Interviewer: The target is from the Flavobacterium excinuclease UvrABC ATPase subunit: MVELIDFLQGRRISILTPKLKSFSGDLKKVSQEIEDYGFFKLRINGKMIDVDQINTIKTNSNFVFDIDVVIDRLTLNKDNNIISQFLKSLSIALRHGDGSKIVVFLDFDTKEEFRFQMSEDILKNIQL

The starting design is a 64-residue minibinder: QNSNNAPVKVDIVMKKPLDKEDAKKFLKQLKKLIDEVRKSGKPKSNVFKSKKGDEVYFRVSLKN

Predicted structure:
């Protein structure tokens, strides 16, 4: 895990997890549920949206949405506090995802994206 | 001639943790594959095999 942090060192990253795929229901209800858990940002079909801006998205019966939840944002480095935050956010992503075990690291500046499909054993071994 | 600054998308599937030495080797191979895709513009995949025989599948493509 420290090796991944070294690889991404200095990047301002967003940590995301897929929540819903090809969703065609009520976006306001989904955004409210996400906000109730304490999250304020989503990625919907690849676009970053604040939950309070959900009403700006066009919907009709033909539109489907891939919805990722933004779990955390941080600048990666080898500081123990940053490492601890990173590991906690990976645990949170497992709990709030759709069960696919996918965690996404999105570089805010470059838009580069690193998508990991991980086992729960990998995430559990990072704790404490 | 492709842009050296084109953003990449990296997809990684791993089922078992890598130890420190294997993680360093994998990330070195990943960096190399990223550089190759930035130069060629063509998506590429590879498999990293750990000392214990565990596999990490990875694919790099240009974003957009």
């Amino acid at each position: 895990m420290v090796e991944l942090i070294d690889f991404l060192q200095g990047r301002r990253i967003s940590i995301l997890t897929p929540k819903l795929k090809s969703f065609s229901g009520d976006l306001k209800k989904v955004s409210q549920e996400i906000e109730d858990y304490g999250f304020f940002k989503l990625r919907i079909n690849g676009k970053m949206i604040d939950v309070d801006q959900i009403n700006t998205i066009k919907t009709n019966s033909n539109f489907v949405f891939d919805i990722d939840v933004v779990i955390d944002r941080l600048t990666l480095n080898k500081d123990n506090n940053i490492i601890s935050q990173f590991l906690k956010s990976l645990s949170i992503a497992l709990r709030h995802g759709d069960g696919s075990k996918i965690v996404v690291f999105l570089d805010f500046d470059t838009k580069e994206e690193f998508r990991f499909q991980m086992s729960e054993d990998i995430l559990k071994n990072i704790q404490l | 001639q492709n842009s050296n600054n084109a953003p990449v998308k990296v997809d990684i599937v791993m089922k078992k943790p890598l130890d420190k030495e294997d993680a360093k080797k994998f990330l070195k191979q990943l960096k190399k594959l990223i550089d190759e895709v930035r130069k060629s513009g063509k998506p590429k995949s590879n498999v990293f095999k750990s000392k214990k025989g565990d596999e990490v599948y990875f694919r790099v493509s240009l974003k957009n």

Where do they meet?

Designer: The binder's first strand pairs with target strand residues E113 to Q117, while its first helix lies against target helix residues E3 and F7. All structures and binding changes here are computed predictions, not observations. Swaps are always in the binder, and their contacts are on the target.

Interviewer: Take V13A+K31M. Strand residue V13 grazes target Q117, and helix residue K31 rests on F7.

Designer: The predicted effect is negative. A13 and M31 keep those contacts, so the interface doesn't explain it. Alanine's weaker preference for strands may contribute.

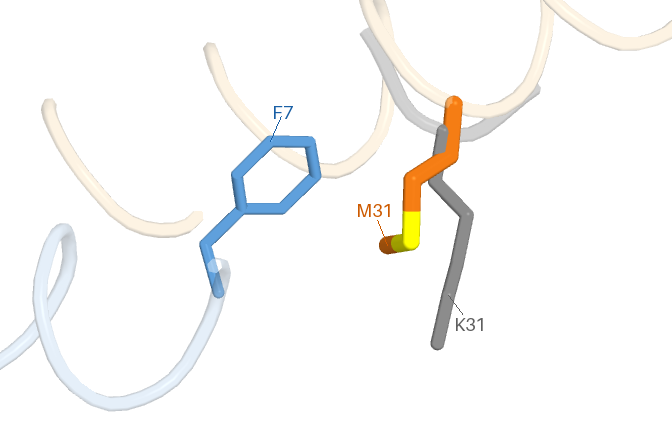
K31M beside target F7, with the old side chain gray, the new one orange and the target blue. Dashes in these pictures mark polar contacts in a single prediction; the text follows the consensus of the predictions, so the two can differ.

Interviewer: What about D11N+V13T? These strand residues only brush target R115 and Q117, respectively.

Designer: The predicted effect is neutral. Uncharged N11 packs against R115, and T13 still skims Q117. The start remains the incumbent, our best design so far.

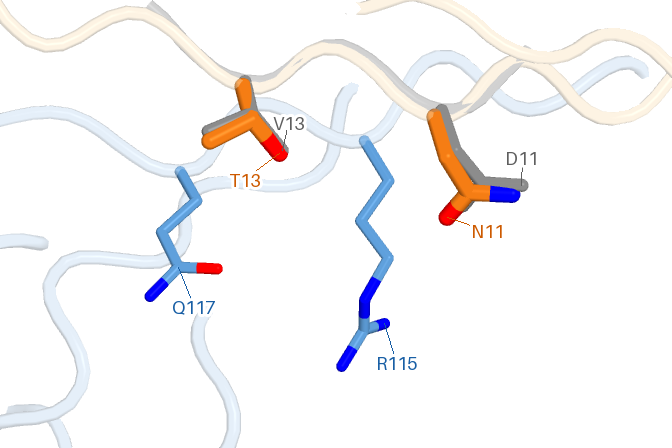
D11N+V13T with target R115 and Q117.

Interviewer: And I12L+K63E? I12 packs on target F116 and makes backbone hydrogen bonds with R115 and Q117. Loop residue K63, near R43, bonds to K111's backbone and forms a salt bridge with E113.

Designer: The predicted effect is strongly negative, and the binder cannot be placed reliably. Glutamate may repel E113, or leucine may suit the paired strand poorly; this variant can't separate them.

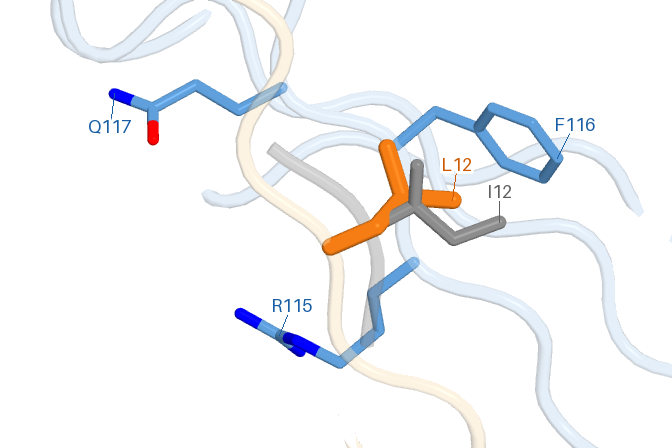
I12L with target R115, F116 and Q117.

Interviewer: How about V13Y+L27F? V13 hardly reaches target Q117, while helix residue L27 sits against E3 and F7.

Designer: The predicted effect is negligible. Y13 packs on Q117 and F27 also reaches L4, but the extra contact brings no net gain.

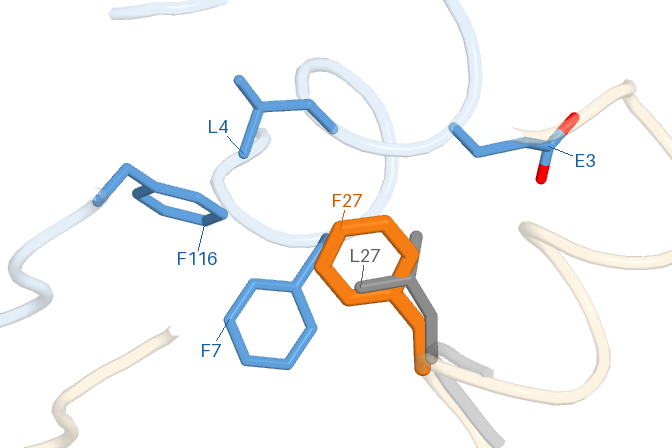
L27F with target E3, L4, F7 and F116.

Interviewer: Suppose it's I12V+L27F, changing the residues on target F116 and on E3 and F7?

Designer: The predicted effect is positive, making this the incumbent. V12 keeps the backbone bonds and F116 contact, while F27 touches E3, L4, F7 and now F116. Binder I34 also meets F7. Smaller valine may leave the ring room to settle between the target's helix and strand.

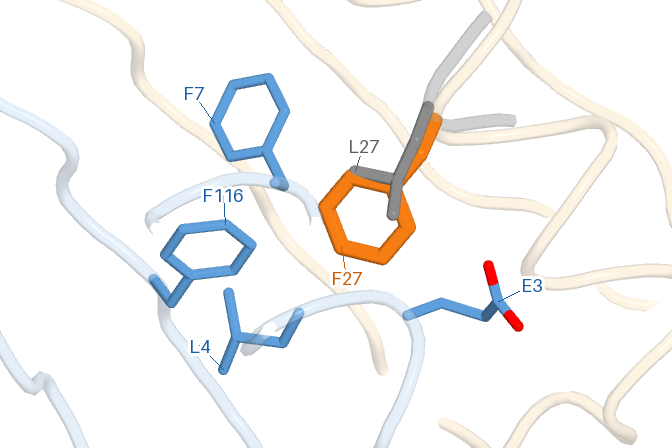
L27F amid target E3, L4, F7 and F116.

Interviewer: What of V8T+R38K? Strand residue V8 packs on target E112 and pairs with E113. Helix residue R38 forms a salt bridge with E112 but lies near positively charged R11.

Designer: It comes out neutral in the prediction. T8 keeps the pairing but loses the packing; K38 keeps the bridge and avoids R11. Those changes might offset each other.

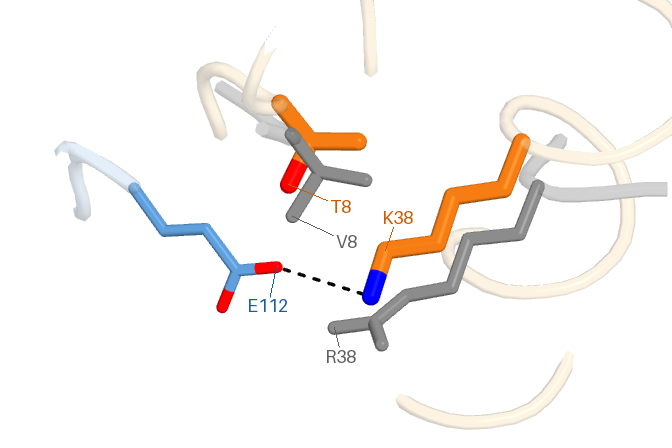
V8T+R38K with target E112.

Interviewer: Consider V13T+M14Q. Beside the lightly engaged V13, M14 pairs with target Q117's backbone and touches I122.

Designer: There is no appreciable predicted effect. Both new residues preserve the contacts, suggesting this end of the strand tolerates polar side chains.

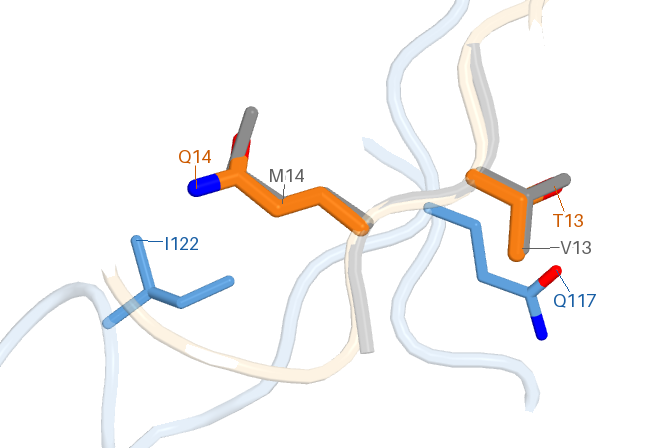
V13T+M14Q with target Q117 and I122.

Interviewer: And P17A+R38K? Loop residue P17 lies against target I122 and N125, and R38 bridges to E112.

Designer: The predicted effect is neutral. A17 retains only I122, while K38 holds the bridge. The N125 contact looks dispensable.

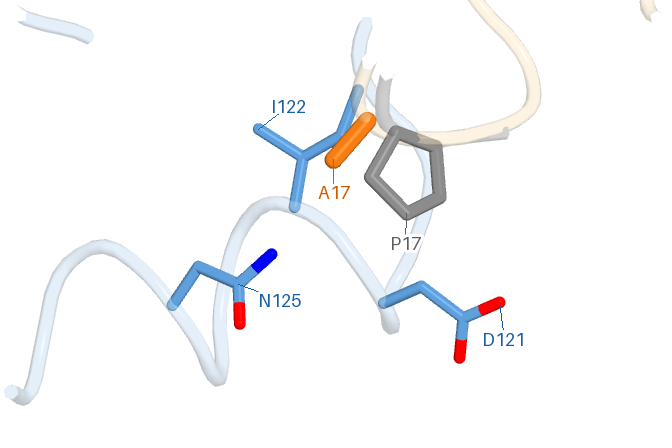
P17A with target D121, I122 and N125.

Interviewer: How does K24L+K31E fare? These helix lysines lean on target E3 and F7, respectively.

Designer: It draws level, with a neutral predicted effect. L24 and E31 keep the same partners, so positive charge seems inessential at these positions.

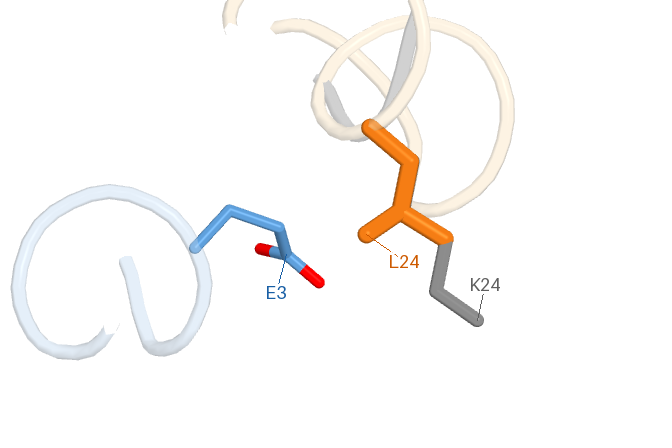
K24L with target E3.

Interviewer: Take V10T+F27M. Strand residue V10 pairs with target E113 and R115 and covers F114; F27 contacts E3, L4, F7 and F116.

Designer: Here the predicted effect is negative. T10 keeps its contacts, but M27 loses L4 and F116, and binder L30 leaves F7. Thinner hydrophobic packing, or a hydroxyl against F114, could be responsible.

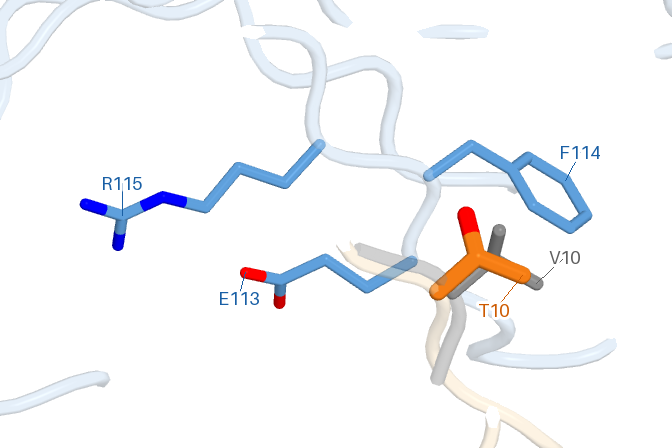
V10T with target E113, F114 and R115.

Interviewer: What about K15P+A23E? Loop residue K15 makes a backbone hydrogen bond to target S119, and helix residue A23 touches E3.

Designer: The predicted effect is positive, and this becomes the incumbent. E23 stays on E3 and hydrogen-bonds to M1's backbone. P15 only grazes S119, and binder M14 leaves I122. Glutamate may anchor the start of the target's helix, and proline may stiffen the loop, but neither swap is isolated.

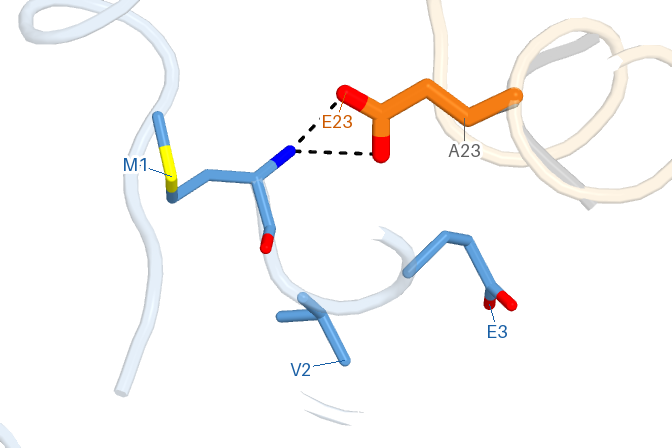
A23E with target M1, V2 and E3.

Interviewer: And K31R+R38K, at the residues facing target F7 and E112?

Designer: The predicted effect is negligible. R31 rests on F7 and K38 bridges to E112, as expected of swaps that conserve charge.

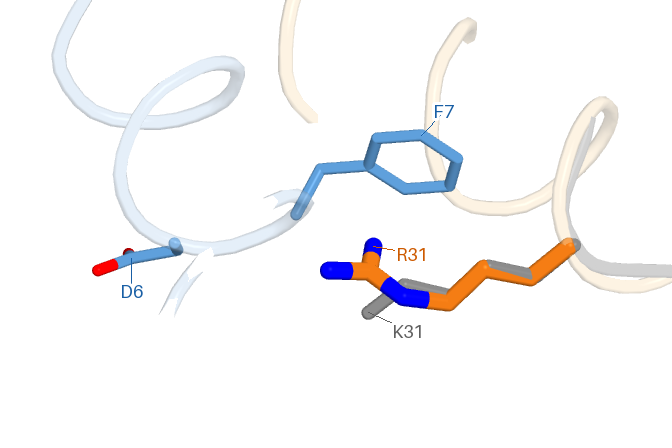
K31R with target D6 and F7.

Interviewer: How about M14H+K24H? M14 now just pairs with target Q117, and K24 packs on E3.

Designer: This pair has a negative predicted effect. Yet H14 gains I122, and H24 adds a hydrogen bond to E3. The contacts don't account for the decline.

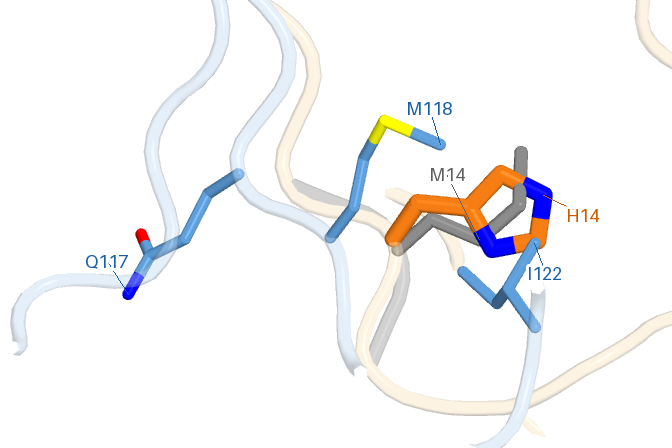
M14H with target Q117, M118 and I122.

Interviewer: Consider M14I+P17A. M14 bonds to target Q117's backbone, while P17 now sits on D121 and I122.

Designer: The prediction shows no real change. I14 adds packing on F116 and I122, and A17 trades its packing for a backbone bond to D121. Gains and losses may balance.

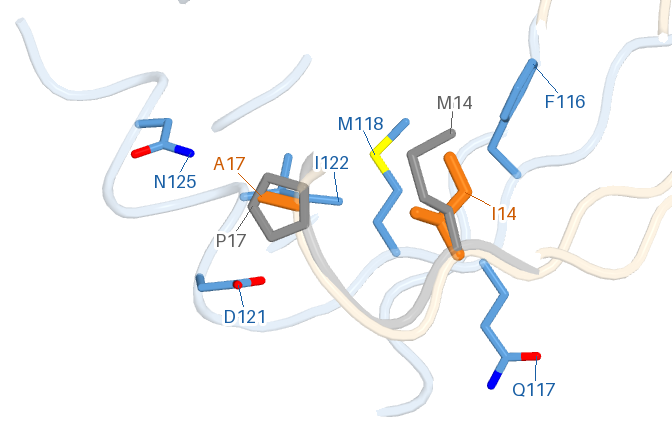
M14I+P17A with target F116, Q117, M118, D121, I122 and N125.

Interviewer: What of K9L+F27L? Strand residue K9 brushes target E113, and F27 spans E3, L4, F7 and F116.

Designer: The predicted effect is neutral. L27 loses L4 and F116, while L9 packs along E113 and R115. Either L9 compensates, or the ring matters less than its contacts suggest.

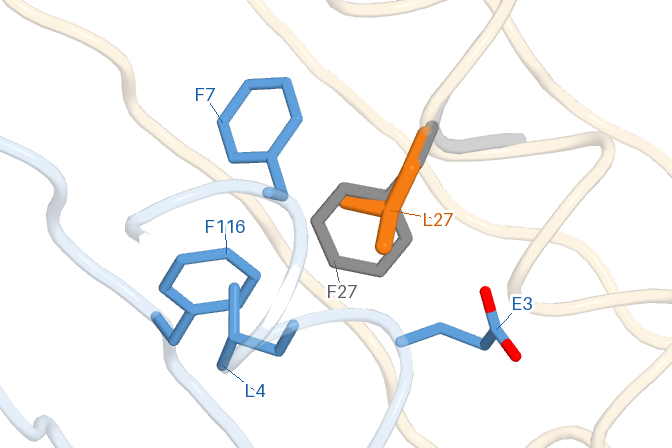
F27L with target E3, L4, F7 and F116.

Interviewer: And L18F+K31G? Loop residue L18 has no lasting target contact, while K31 lies on F7.

Designer: Their predicted effect is negative. Neither F18 nor G31 holds on to the target. Glycine uncovers F7 and may loosen the helix, though the bulkier F18 could also disturb the binder.

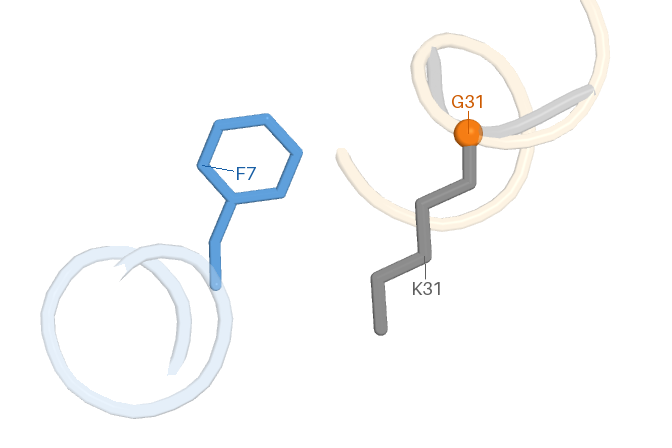
K31G with target F7.

Interviewer: Take P17G+E23R. P17 packs on target D121 and I122; E23 bonds to M1 and touches E3.

Designer: Neutral is the predicted effect. G17 merely skims S119 and I122, while R23 packs on M1 and forms a salt bridge with E3. Either charge seems able to find a partner here.

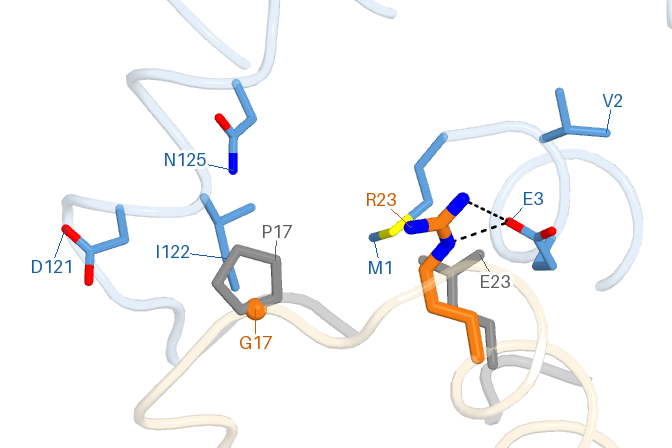
P17G+E23R with target M1, V2, E3, D121, I122 and N125.

Interviewer: What about V12I+E23A, restoring the starting residues against target F116 and against M1 and E3?

Designer: The predicted effect is negative. I12 keeps valine's contacts, while A23 loses the M1 bond. That loss, or crowding near binder F27, may explain it.

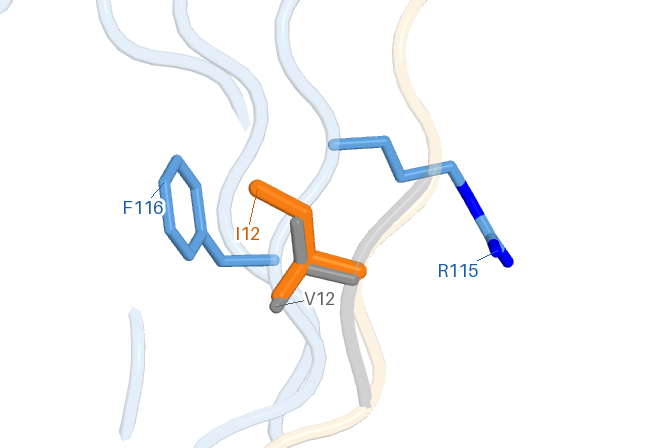
V12I with target R115 and F116.

Interviewer: Which design comes out best overall?

Designer: The one carrying I12V+K15P+A23E+L27F, with a confidently modelled interface and better predicted binding than the start: QNSNNAPVKVDVVMPKPLDKEDEKKFFKQLKKLIDEVRKSGKPKSNVFKSKKGDEVYFRVSLKN

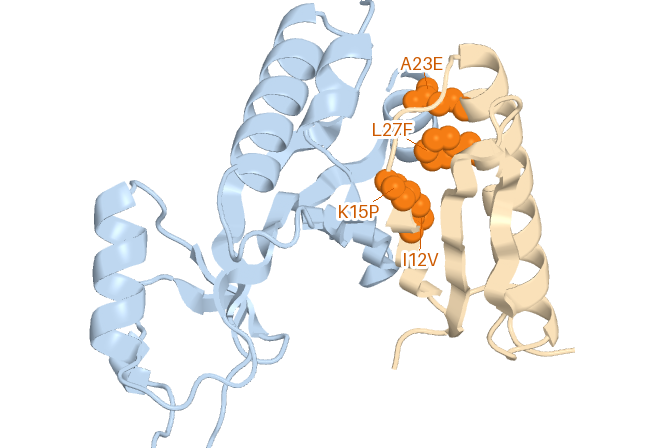
The final complex, with the target pale blue, the binder pale orange and the changed side chains as orange spheres.

Interviewer: So what does this target want from a binder?

Designer: The predictions favor a strand paired through binder positions 8, 10, 12 and 14 with target E113, R115 and Q117, placing valines at 10 and 12 over F114 and F116. On the helix, they favor a large hydrophobic residue at 27, phenylalanine reaching furthest, with L30 and I34 against target F7. Position 23 suits a long, charged side chain near target M1 and E3, and the best design has proline at 15. It also keeps positive residues at 38 and 63, facing target E112 and E113.

Be wary of leucine at 12 with glutamate at 63, threonine at 10 with methionine at 27, histidines at 14 and 24, and alanine at 13, methionine or glycine at 31, or phenylalanine at 18. All come from paired swaps, so individual blame is uncertain. Extra contacts alone don't guarantee better predicted binding.